Client: How does a small helical binder suit a surface where greasy side chains and exposed backbone lie among charged groups? My target is adenylate kinase from Myxococcia.

Target sequence: MTIVSALAPSRIVLLGAPGAGKGTVAKVIKSELGLAHLSTGDMLRSAVKEGTPVGTQAKTFMDRGALVPDDVMVALIEERVSDADCKGTKGDVQFLLDGFPRTLPQADALADRGLGPHKVIYLNVPKEVVVARLSGRRTCLGCGTPYHIEHRPPQKAGVCDVCASELVHRSDDHETPIRKRLDAYQQMTAPLVGHYQDVLETIDGNQPPEVVANSVLYAIGASS

Starting minibinder: ERELDIEERAIRELERRGLTEIRPYVLQFIDEYAEAFDFSGWSDEQLNAFIDASYEAYKKANQ

In silico complex, binder last:
Amino acid sequence: MTIVSALAPSRIVLLGAPGAGKGTVAKVIKSELGLAHLSTGDMLRSAVKEGTPVGTQAKTFMDRGALVPDDVMVALIEERVSDADCKGTKGDVQFLLDGFPRTLPQADALADRGLGPHKVIYLNVPKEVVVARLSGRRTCLGCGTPYHIEHRPPQKAGVCDVCASELVHRSDDHETPIRKRLDAYQQMTAPLVGHYQDVLETIDGNQPPEVVANSVLYAIGASS
Amino acid sequence: ERELDIEERAIRELERRGLTEIRPYVLQFIDEYAEAFDFSGWSDEQLNAFIDASYEAYKKANQ
């Protein structure tokens, strides 16, 4: 039974370390609530490639080594949420936002534009589990298909099942870089968790995918 | 190969400048932009401008 409560959130921010399983959560939320999954990395890449006014501004900052200002990042989000897939049946803005905010000033900038989240989903996975997940990852050079040496191994070692190209162990999937990124993520995330505490739902991401999916559905008010 | 260099370059430069306390901010901003921007051609000047900008963001976030 799929009952969505009248309190189901329209705007969700997804927090989770690299390798926590955010893609799985995003798929569940898209399937059940119809919320478009917005990744600021993808949006920035697309805007830069397309040469939109906002994307051109962002590229200029990055070319000289500057940070993209928070209001430019929020403008990117505003541009994206004007698309039809981010409109609810009442014309209200709806989305699942991933990768932003990462700082308190960014959270404030989002709220100042009326885009603050109704709910924040924090997907929590123990550090050692994330290390194992990412360090075991292998990626096809030809088609990008992901593999894991234990959980989703190729039929033939080092060879992609789809296109037969070489599988690689990316440099950023080795343990030392992974641990540095996780430590950085944890330090940056703590203030955001506190900032959003009134709308925060913490989900144990160290569970089978179907159990994580049910936890997400419950947290967003879509439980049976 | 080239992606491996930017995080290591940043860490080494932060250590050289005595700015290891802002490493989380620098690494998070690199991660934020990594899908959209290729750092492999950055000069030391661009890297240090980025570190300086990250330091200003750190100070603002910790007031």
């Amino acid at each position: 039974m799929t009952i969505v409560s009248a309190l189901a959130p329209s705007r969700i921010v997804l927090l989770g370390a690299p390798g926590a399983g955010k893609g799985t959560v995003a798929k569940v939320i898209k399937s059940e609530l119809g919320l478009a999954h917005l990744s600021t990395g993808d949006m920035l890449r697309s805007a830069v490639k397309e040469g939109t006014p906002v994307g051109t501004q962002a590229k200029t900052f990055m070319d000289r080594g500057a940070l993209v200002p928070d209001d430019v990042m929020v403008a990117l989000i505003e541009e994206r949420v004007s698309d039809a897939d981010c409109k609810g049946t009442k014309g209200d803005v709806q989305f699942l936002l991933d990768g932003f905010p990462r700082t308190l000033p960014q959270a404030d900038a989002l709220a100042d534009r009326g885009l603050g989240p109704h709910k924040v989903i924090y997907l929590n996975v123990p550090k050692e589990v994330v290390v194992a997940r990412l360090s075991g990852r292998r990626t096809c050079l030809g088609c990008g298909t992901p593999y894991h040496i234990e959980h989703r191994p190729p039929q033939k070692a080092g060879v992609c099942d789809v296109c037969a190209s070489e599988l690689v162990h990316r440099s950023d999937d080795h343990e030392t870089p992974i641990r540095k990124r996780l430590d950085a993520y944890q330090q940056m995330t703590a203030p955001l968790v506190g900032h959003y505490q009134d709308v925060l739902e913490t989900i144990d991401g160290n569970q089978p995918p179907e159990v994580v999916a049910n936890s997400v559905l419950y947290a967003i008010g879509a439980s049976s | 190969e080239r992606e491996l260099d930017i995080e290591e370059r940043a860490i080494r430069e932060l250590e050289r400048r005595g700015l290891t306390e802002i490493r989380p901010y620098v690494l998070q901003f690199i991660d934020e932009y990594a899908e959209a921007f290729d750092f492999s051609g950055w000069s030391d000047e661009q890297l240090n401008a980025f570190i300086d900008a990250s330091y200003e963001a750190y100070k603002k976030a910790n007031q």

Consultant: It has to cover nonpolar surface without stranding the polar groups it buries. Every structure and outcome here is computed, and none rests on a binding measurement. Each step is compared with the reference, the best design so far.

Client: Step 1 is S54W, in the binder's third helix.

Consultant: The modelled interaction gets weaker. Ser54 only grazes the target's Leu67, and with tryptophan the binder has no reliable placement. The ring may be too bulky, but no new contacts can confirm that. The starting design remains the reference.

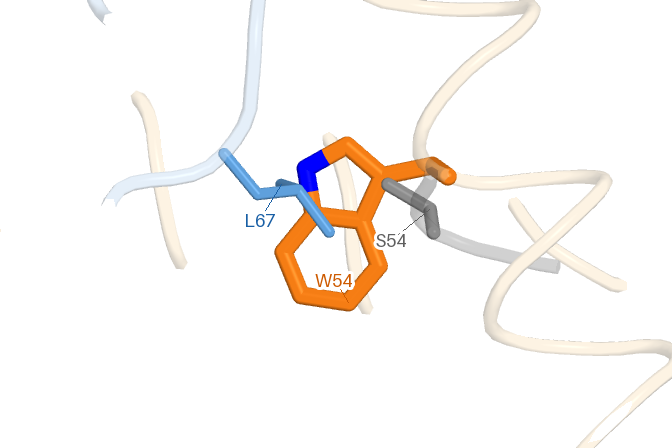
S54W beside target Leu67, with the old side chain gray, the new one orange and target residues blue. Throughout, dashed lines are the polar contacts of just the one model drawn; the text counts only contacts that most of the models share.

Client: What about F29Y+Q46K, in the second and third helices?

Consultant: This pair makes the modelled interaction much stronger and becomes the reference. Tyr29 rests on target Leu67, as phenylalanine does. Lys46 keeps glutamine's hydrogen bond to the backbone of target Asp63 and also lies along Asp63, Arg64 and Gly65. Elsewhere, binder Phe50 gains target Met62, though some other packing is lost. This step alone cannot divide the credit.

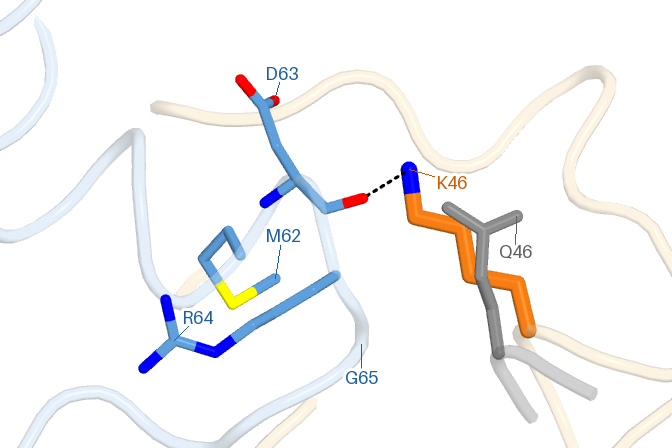
Q46K with target Met62, Asp63, Arg64 and Gly65.

Client: How does L27I fare, in the second helix?

Consultant: It weakens the modelled interaction, so leucine stays. Leu27 touches target Ala184, whereas isoleucine finds no lasting partner, and the salt bridge from binder Asp31 to target Arg102 disappears. Branching nearer the backbone probably gives the wrong shape for this spot.

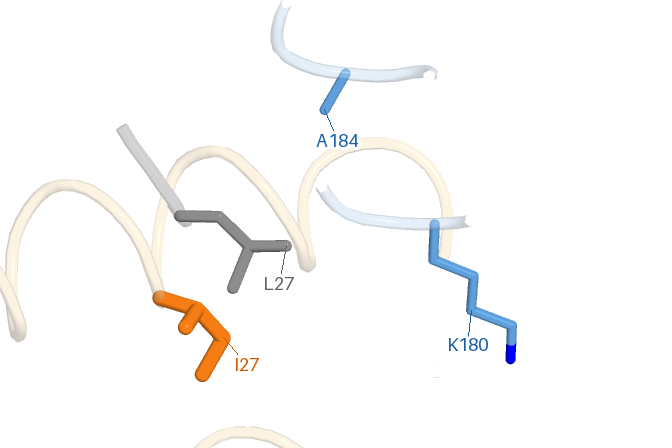
L27I near target Lys180 and Ala184.

Client: Step 4 joins a second-helix change to a loop change, P24K+W42F.

Consultant: The modelled interaction becomes far weaker, and neither is kept. Pro24 sits against target Ala184, Gln187 and Met188, while Trp42 covers Met62 and Gly65. The variant cannot be placed with confidence, so the added charge, the smaller ring or both could be responsible.

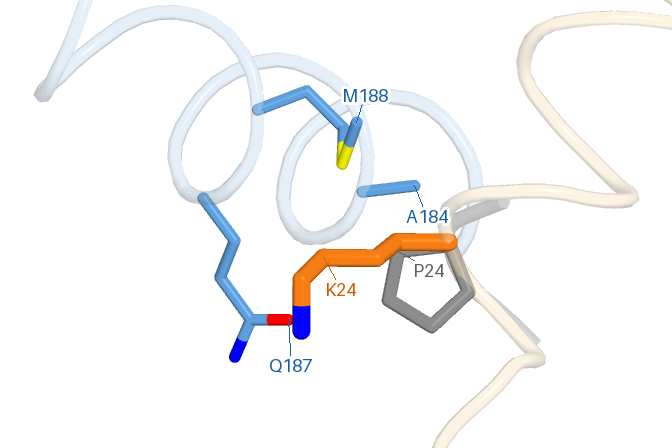
P24K facing target Ala184, Gln187 and Met188.

Client: And K46Q, which restores the original glutamine?

Consultant: That gives a weaker modelled interaction. Gln46 still bonds to the backbone of target Asp63 but lacks lysine's packing along Asp63, Arg64 and Gly65. With Tyr29 unchanged, this isolates a contribution from Lys46, plausibly through its longer chain and its positive charge near the aspartate. Lysine stays.

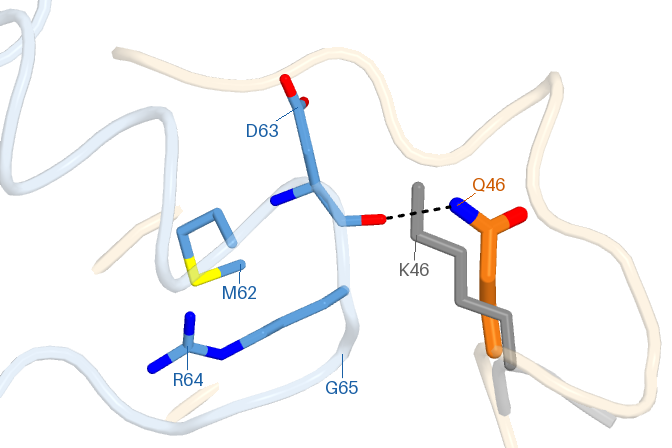
K46Q alongside target residues Met62 to Gly65.

Client: What comes of the aromatic swaps Y33F+W42Y?

Consultant: Together they weaken the modelled interaction and are dropped. Phe33, in the second helix, still finds nonpolar partners, trading target Leu67 for Leu44 and Met73, but it cannot make tyrosine's hydrogen bond to the Val68 backbone. Tyr42 exchanges packing on target Met62 for a bond to its backbone. Losing the hydroxyl at 33 may matter, though the changes are not separated.

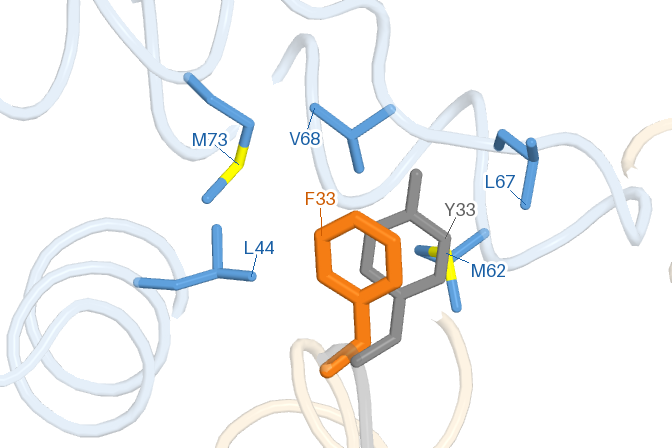
Y33F among target Leu44, Met62, Leu67, Val68 and Met73.

Client: Step 7 is Y25I, early in the second helix.

Consultant: The modelled interaction comes out weaker, and Tyr25 remains. Both side chains touch target Met188, so the local contacts do not explain it. Binder Glu7 does end up near the like charge of target Asp172, possibly reflecting a shifted pose.

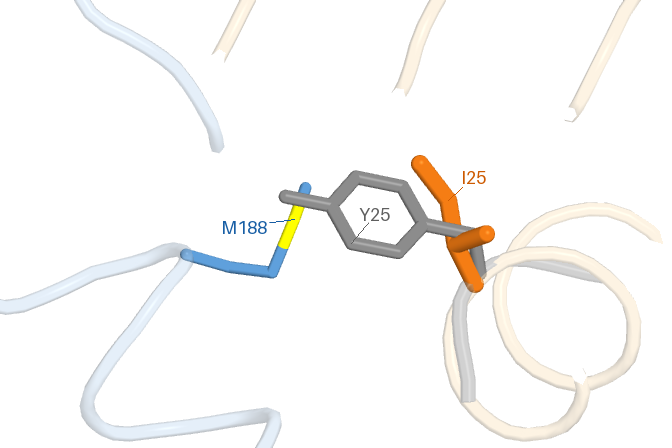
Y25I by target Met188, with the old binder laid onto the new pose.

Client: What does Q28M do, a turn further along?

Consultant: It leaves the modelled interaction weaker. Gln28 hydrogen-bonds to target Arg102 through both backbone and side chain. Methionine keeps the backbone bond and lies against Arg102 and Met188, but that packing apparently cannot replace the amide's bond. Gln28 is retained.

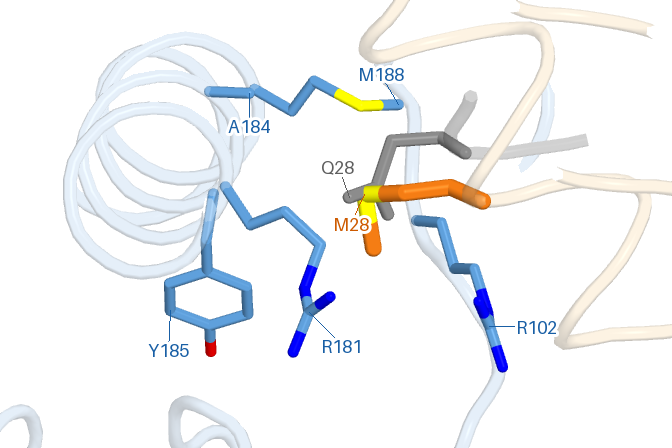
Q28M with target Arg102, Arg181, Ala184, Tyr185 and Met188.

Client: Step 9 combines D31Y+K46V, in the second and third helices.

Consultant: The modelled interaction weakens, so the reference holds. Asp31's salt bridge to target Arg102 gives way to a tyrosine leaning on Arg181. Short Val46 hardly reaches the target stretch that lysine covers. Either loss could hurt, and the second agrees with step 5.

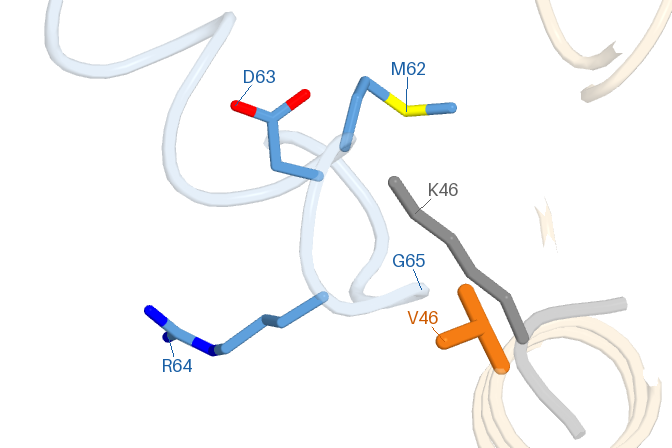
K46V opposite target residues Met62 to Gly65.

Client: How about Y25R+E35Y, toward opposite ends of the second helix?

Consultant: A much weaker modelled interaction results, and both are discarded. In the reference, Tyr25 meets target Met188, and Glu35 lies on Gly41 near Asp42. No trustworthy arrangement emerges for the variant, so contacts cannot tell us which change is at fault.

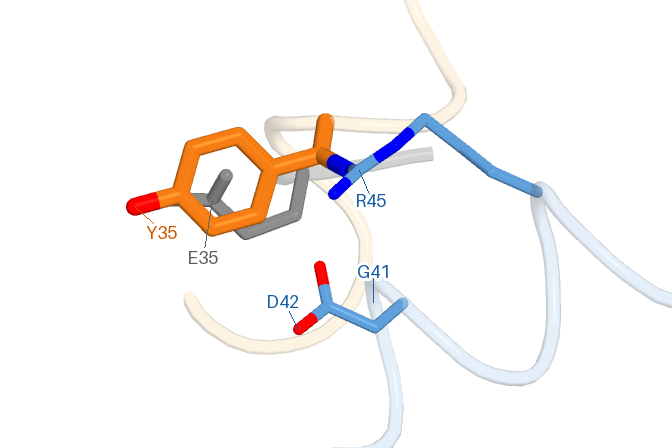
E35Y near target Gly41, Asp42 and Arg45.

Client: Step 11 is E32M, in the middle of that helix.

Consultant: The modelled interaction gets much stronger, making this the reference. Glu32 lies against target Met73 and Arg102 and hydrogen-bonds to Gln106. Methionine gives up the bond but keeps the packing, while binder Tyr25, Gln28 and Tyr33 gain contact with target Thr103, Ala184 and Leu44, respectively. A flexible, uncharged chain probably suits the space beside Met73 better than a carboxylate, which is costly to strip of water.

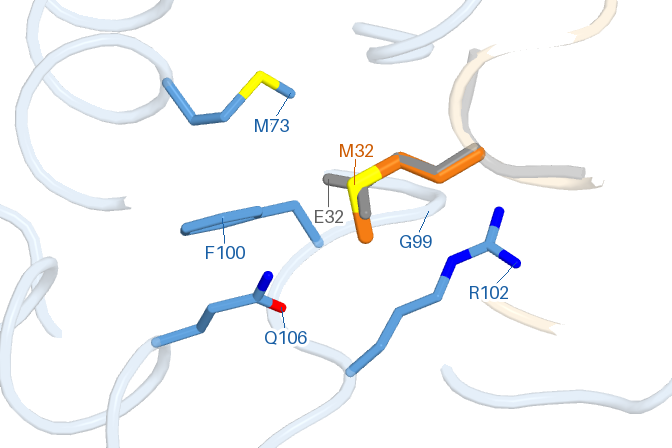
E32M among target Met73, Gly99, Phe100, Arg102 and Gln106.

Client: What happens with M32L+A36S, a helical turn apart?

Consultant: They make the modelled interaction far weaker, so Met32 and Ala36 stay. Leu32 has the same partners as methionine. Ser36 keeps alanine's contacts with target Leu44 and Arg45 and adds a bond to the Gly41 backbone, while binder Glu35 loses touch with Gly41. These contacts hardly explain so large a drop; leucine's branching or serine's polarity might.

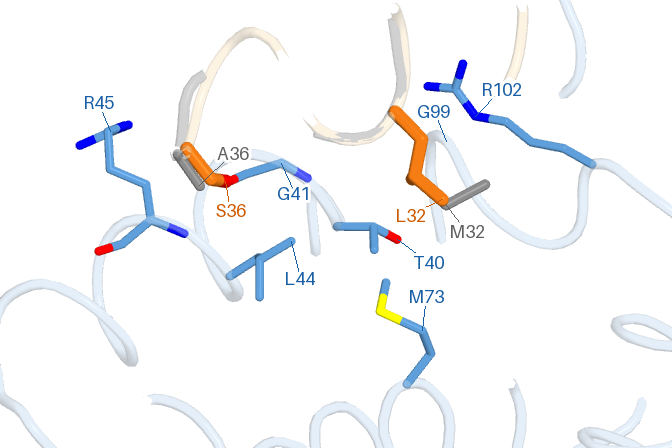
M32L+A36S with target Gly41, Leu44, Arg45, Met73 and Arg102.

Client: And E35Q on its own?

Consultant: The modelled interaction is about as strong as before. Gln35 stays on target Gly41, removes the like-charge pairing with Asp42 and hydrogen-bonds to Arg45. That looks attractive, but perhaps water competes for these polar groups. The reference keeps Glu35.

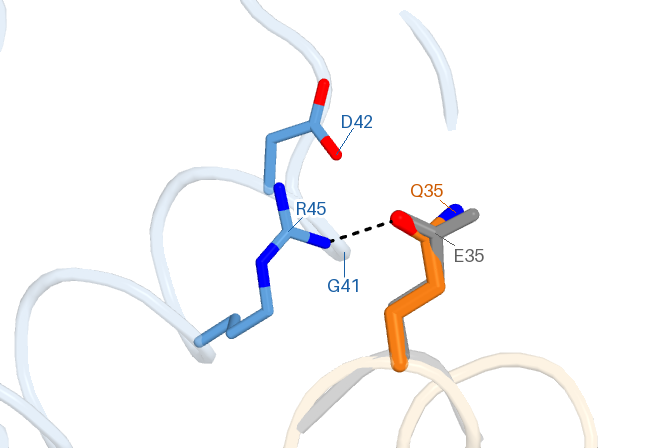
E35Q beside target Gly41, Asp42 and Arg45.

Client: Step 14 adds hydroxyls in the loop and third helix, F37Y+F50Y.

Consultant: The modelled interaction weakens sharply, and both phenylalanines stay. Phe37 nestles among target Leu44, Val48, Ala58, Lys59 and Met62. Tyr37 leaves all but Met62, instead forming hydrogen bonds to that residue's backbone and to Asp63. Tyr50 keeps the backbone bond to target Gly65 but loses Met62. The new polar bonds seem a poor exchange for nonpolar packing, though neither change is tested alone.

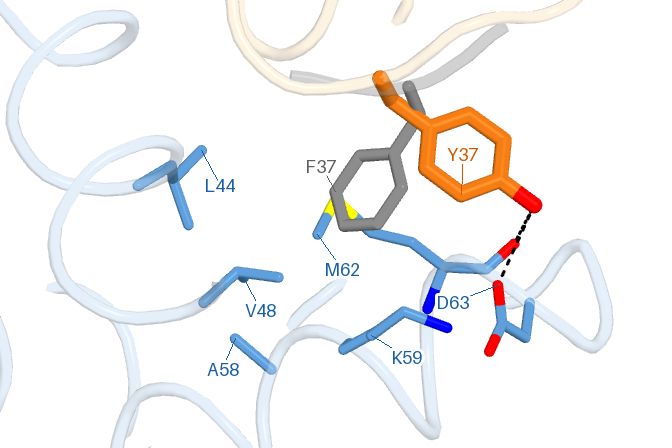
F37Y with target Leu44, Val48, Ala58, Lys59, Met62 and Asp63.

Client: What is the effect of Y33R?

Consultant: It makes the modelled interaction much weaker and is not kept. Tyr33 touches target Leu44, Met62, Leu67 and Val68 and bonds to the Val68 backbone. With arginine the binder's position is uncertain, presumably because a charge fits badly in that greasy patch.

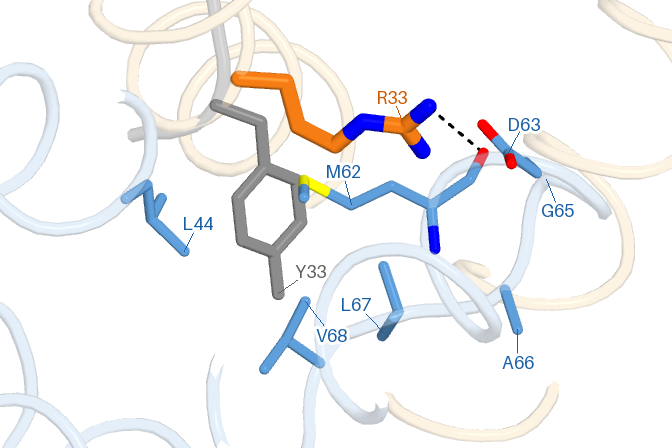
Y33R amid target Leu44, Met62, Leu67 and Val68.

Client: Step 16 is L27K.

Consultant: Here the modelled interaction is far weaker. Leu27 rests on target Lys180 and Ala184, whereas lysine moves to Arg181. In the binder's first helix, Glu7 loses its salt bridge to target Arg181 and Ile11 loses Lys180. A positive charge probably unsettles this basic patch, so leucine stays.

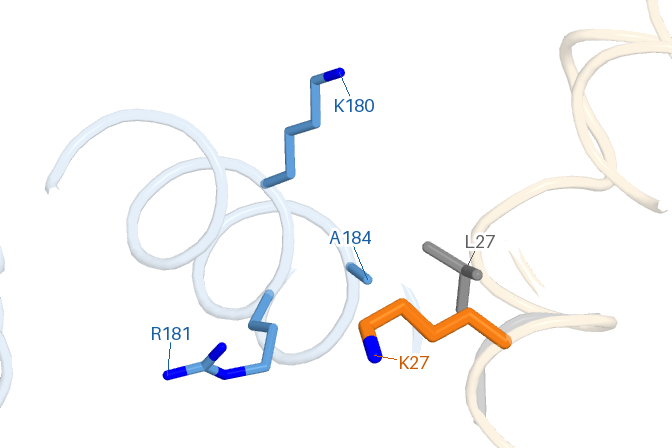
L27K near target Lys180, Arg181 and Ala184.

Client: How does E7R+L27P do, across the first two helices?

Consultant: The pair greatly weakens the modelled interaction and is set aside. Arg7 turns a salt bridge with target Arg181 into a meeting of like charges. Pro27 keeps target Ala184 but loses Lys180, and neighbouring Gln28 loses its backbone bond to target Arg102. Repulsion and helix distortion by proline are both plausible.

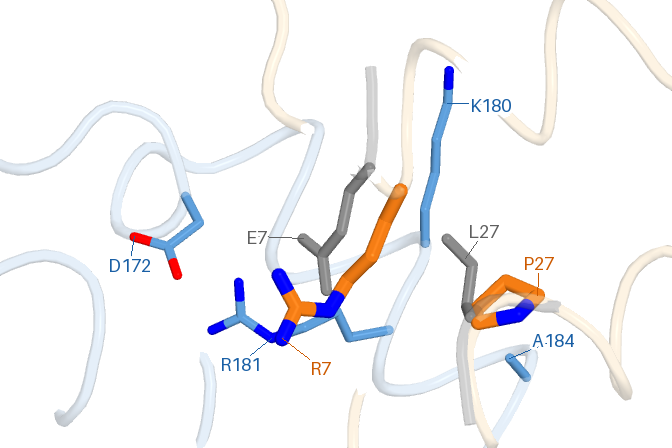
E7R+L27P with target Asp172, Lys180, Arg181 and Ala184.

Client: What about the charge reversal E35R?

Consultant: The strength of the modelled interaction is essentially unchanged, so Glu35 remains. Arg35 still lies on target Gly41 and now forms a salt bridge with Asp42, but it also approaches Arg45. With opposite charges side by side on the target, attraction and repulsion may cancel.

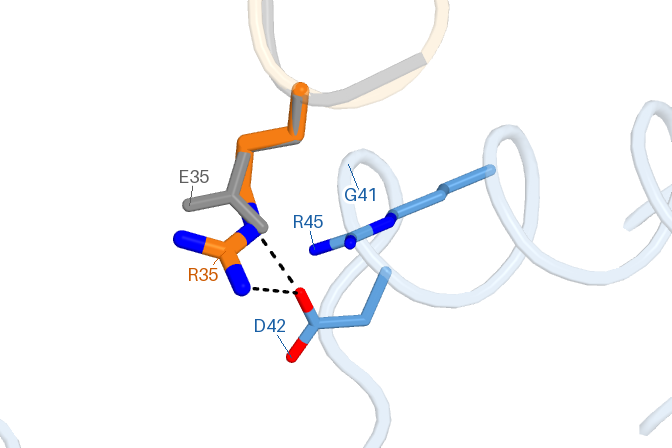
E35R next to target Gly41, Asp42 and Arg45.

Client: Which design is best overall?

Consultant: The one from step 11, carrying F29Y+E32M+Q46K. Its modelled interaction is much stronger than the starting design's, and its interface is predicted with confidence.

Its sequence: ERELDIEERAIRELERRGLTEIRPYVLQYIDMYAEAFDFSGWSDEKLNAFIDASYEAYKKANQ

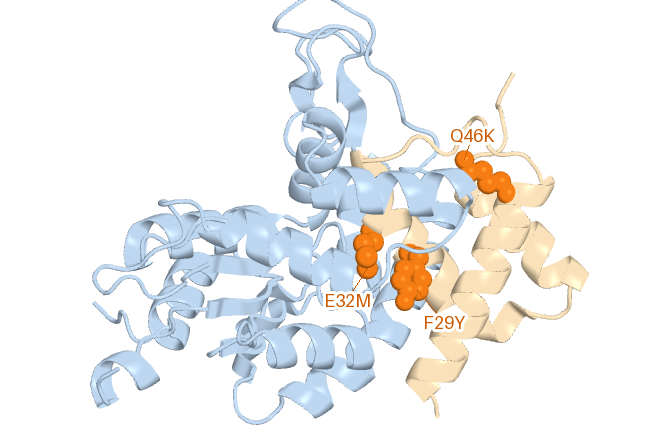
The whole final complex, with the target pale blue, the binder pale orange and side chains that differ from the start as orange spheres.

Client: So what does this target want from a binder?

Consultant: The predictions favor a nonpolar centre with a few well-placed polar bonds. On the binder, that means flexible Met32 against target Met73, Tyr33 reaching the target's Val68 backbone, and aromatic Phe37, Trp42 and Phe50 around target Met62. Binder Gln28 and Asp31 offer an amide and an acid to target Arg102, while long Lys46 follows the target from Asp63 to Gly65. Along the target helix from Lys180 to Met188, they favor binder Pro24, Tyr25 and Leu27 for packing, with acidic Glu7 facing Arg181. Support for positions 7, 24, 31, 37, 42 and 50, as for Tyr29 and small Ala36, comes only from paired changes.

They disfavor charge at binder positions 27, 32 and 33, isoleucine at 25 or 27, and tryptophan at 54. Position 35 accepts glutamate, glutamine or arginine about equally. In these models, an extra hydrogen bond is no guarantee of a stronger interaction, especially when it costs nonpolar packing.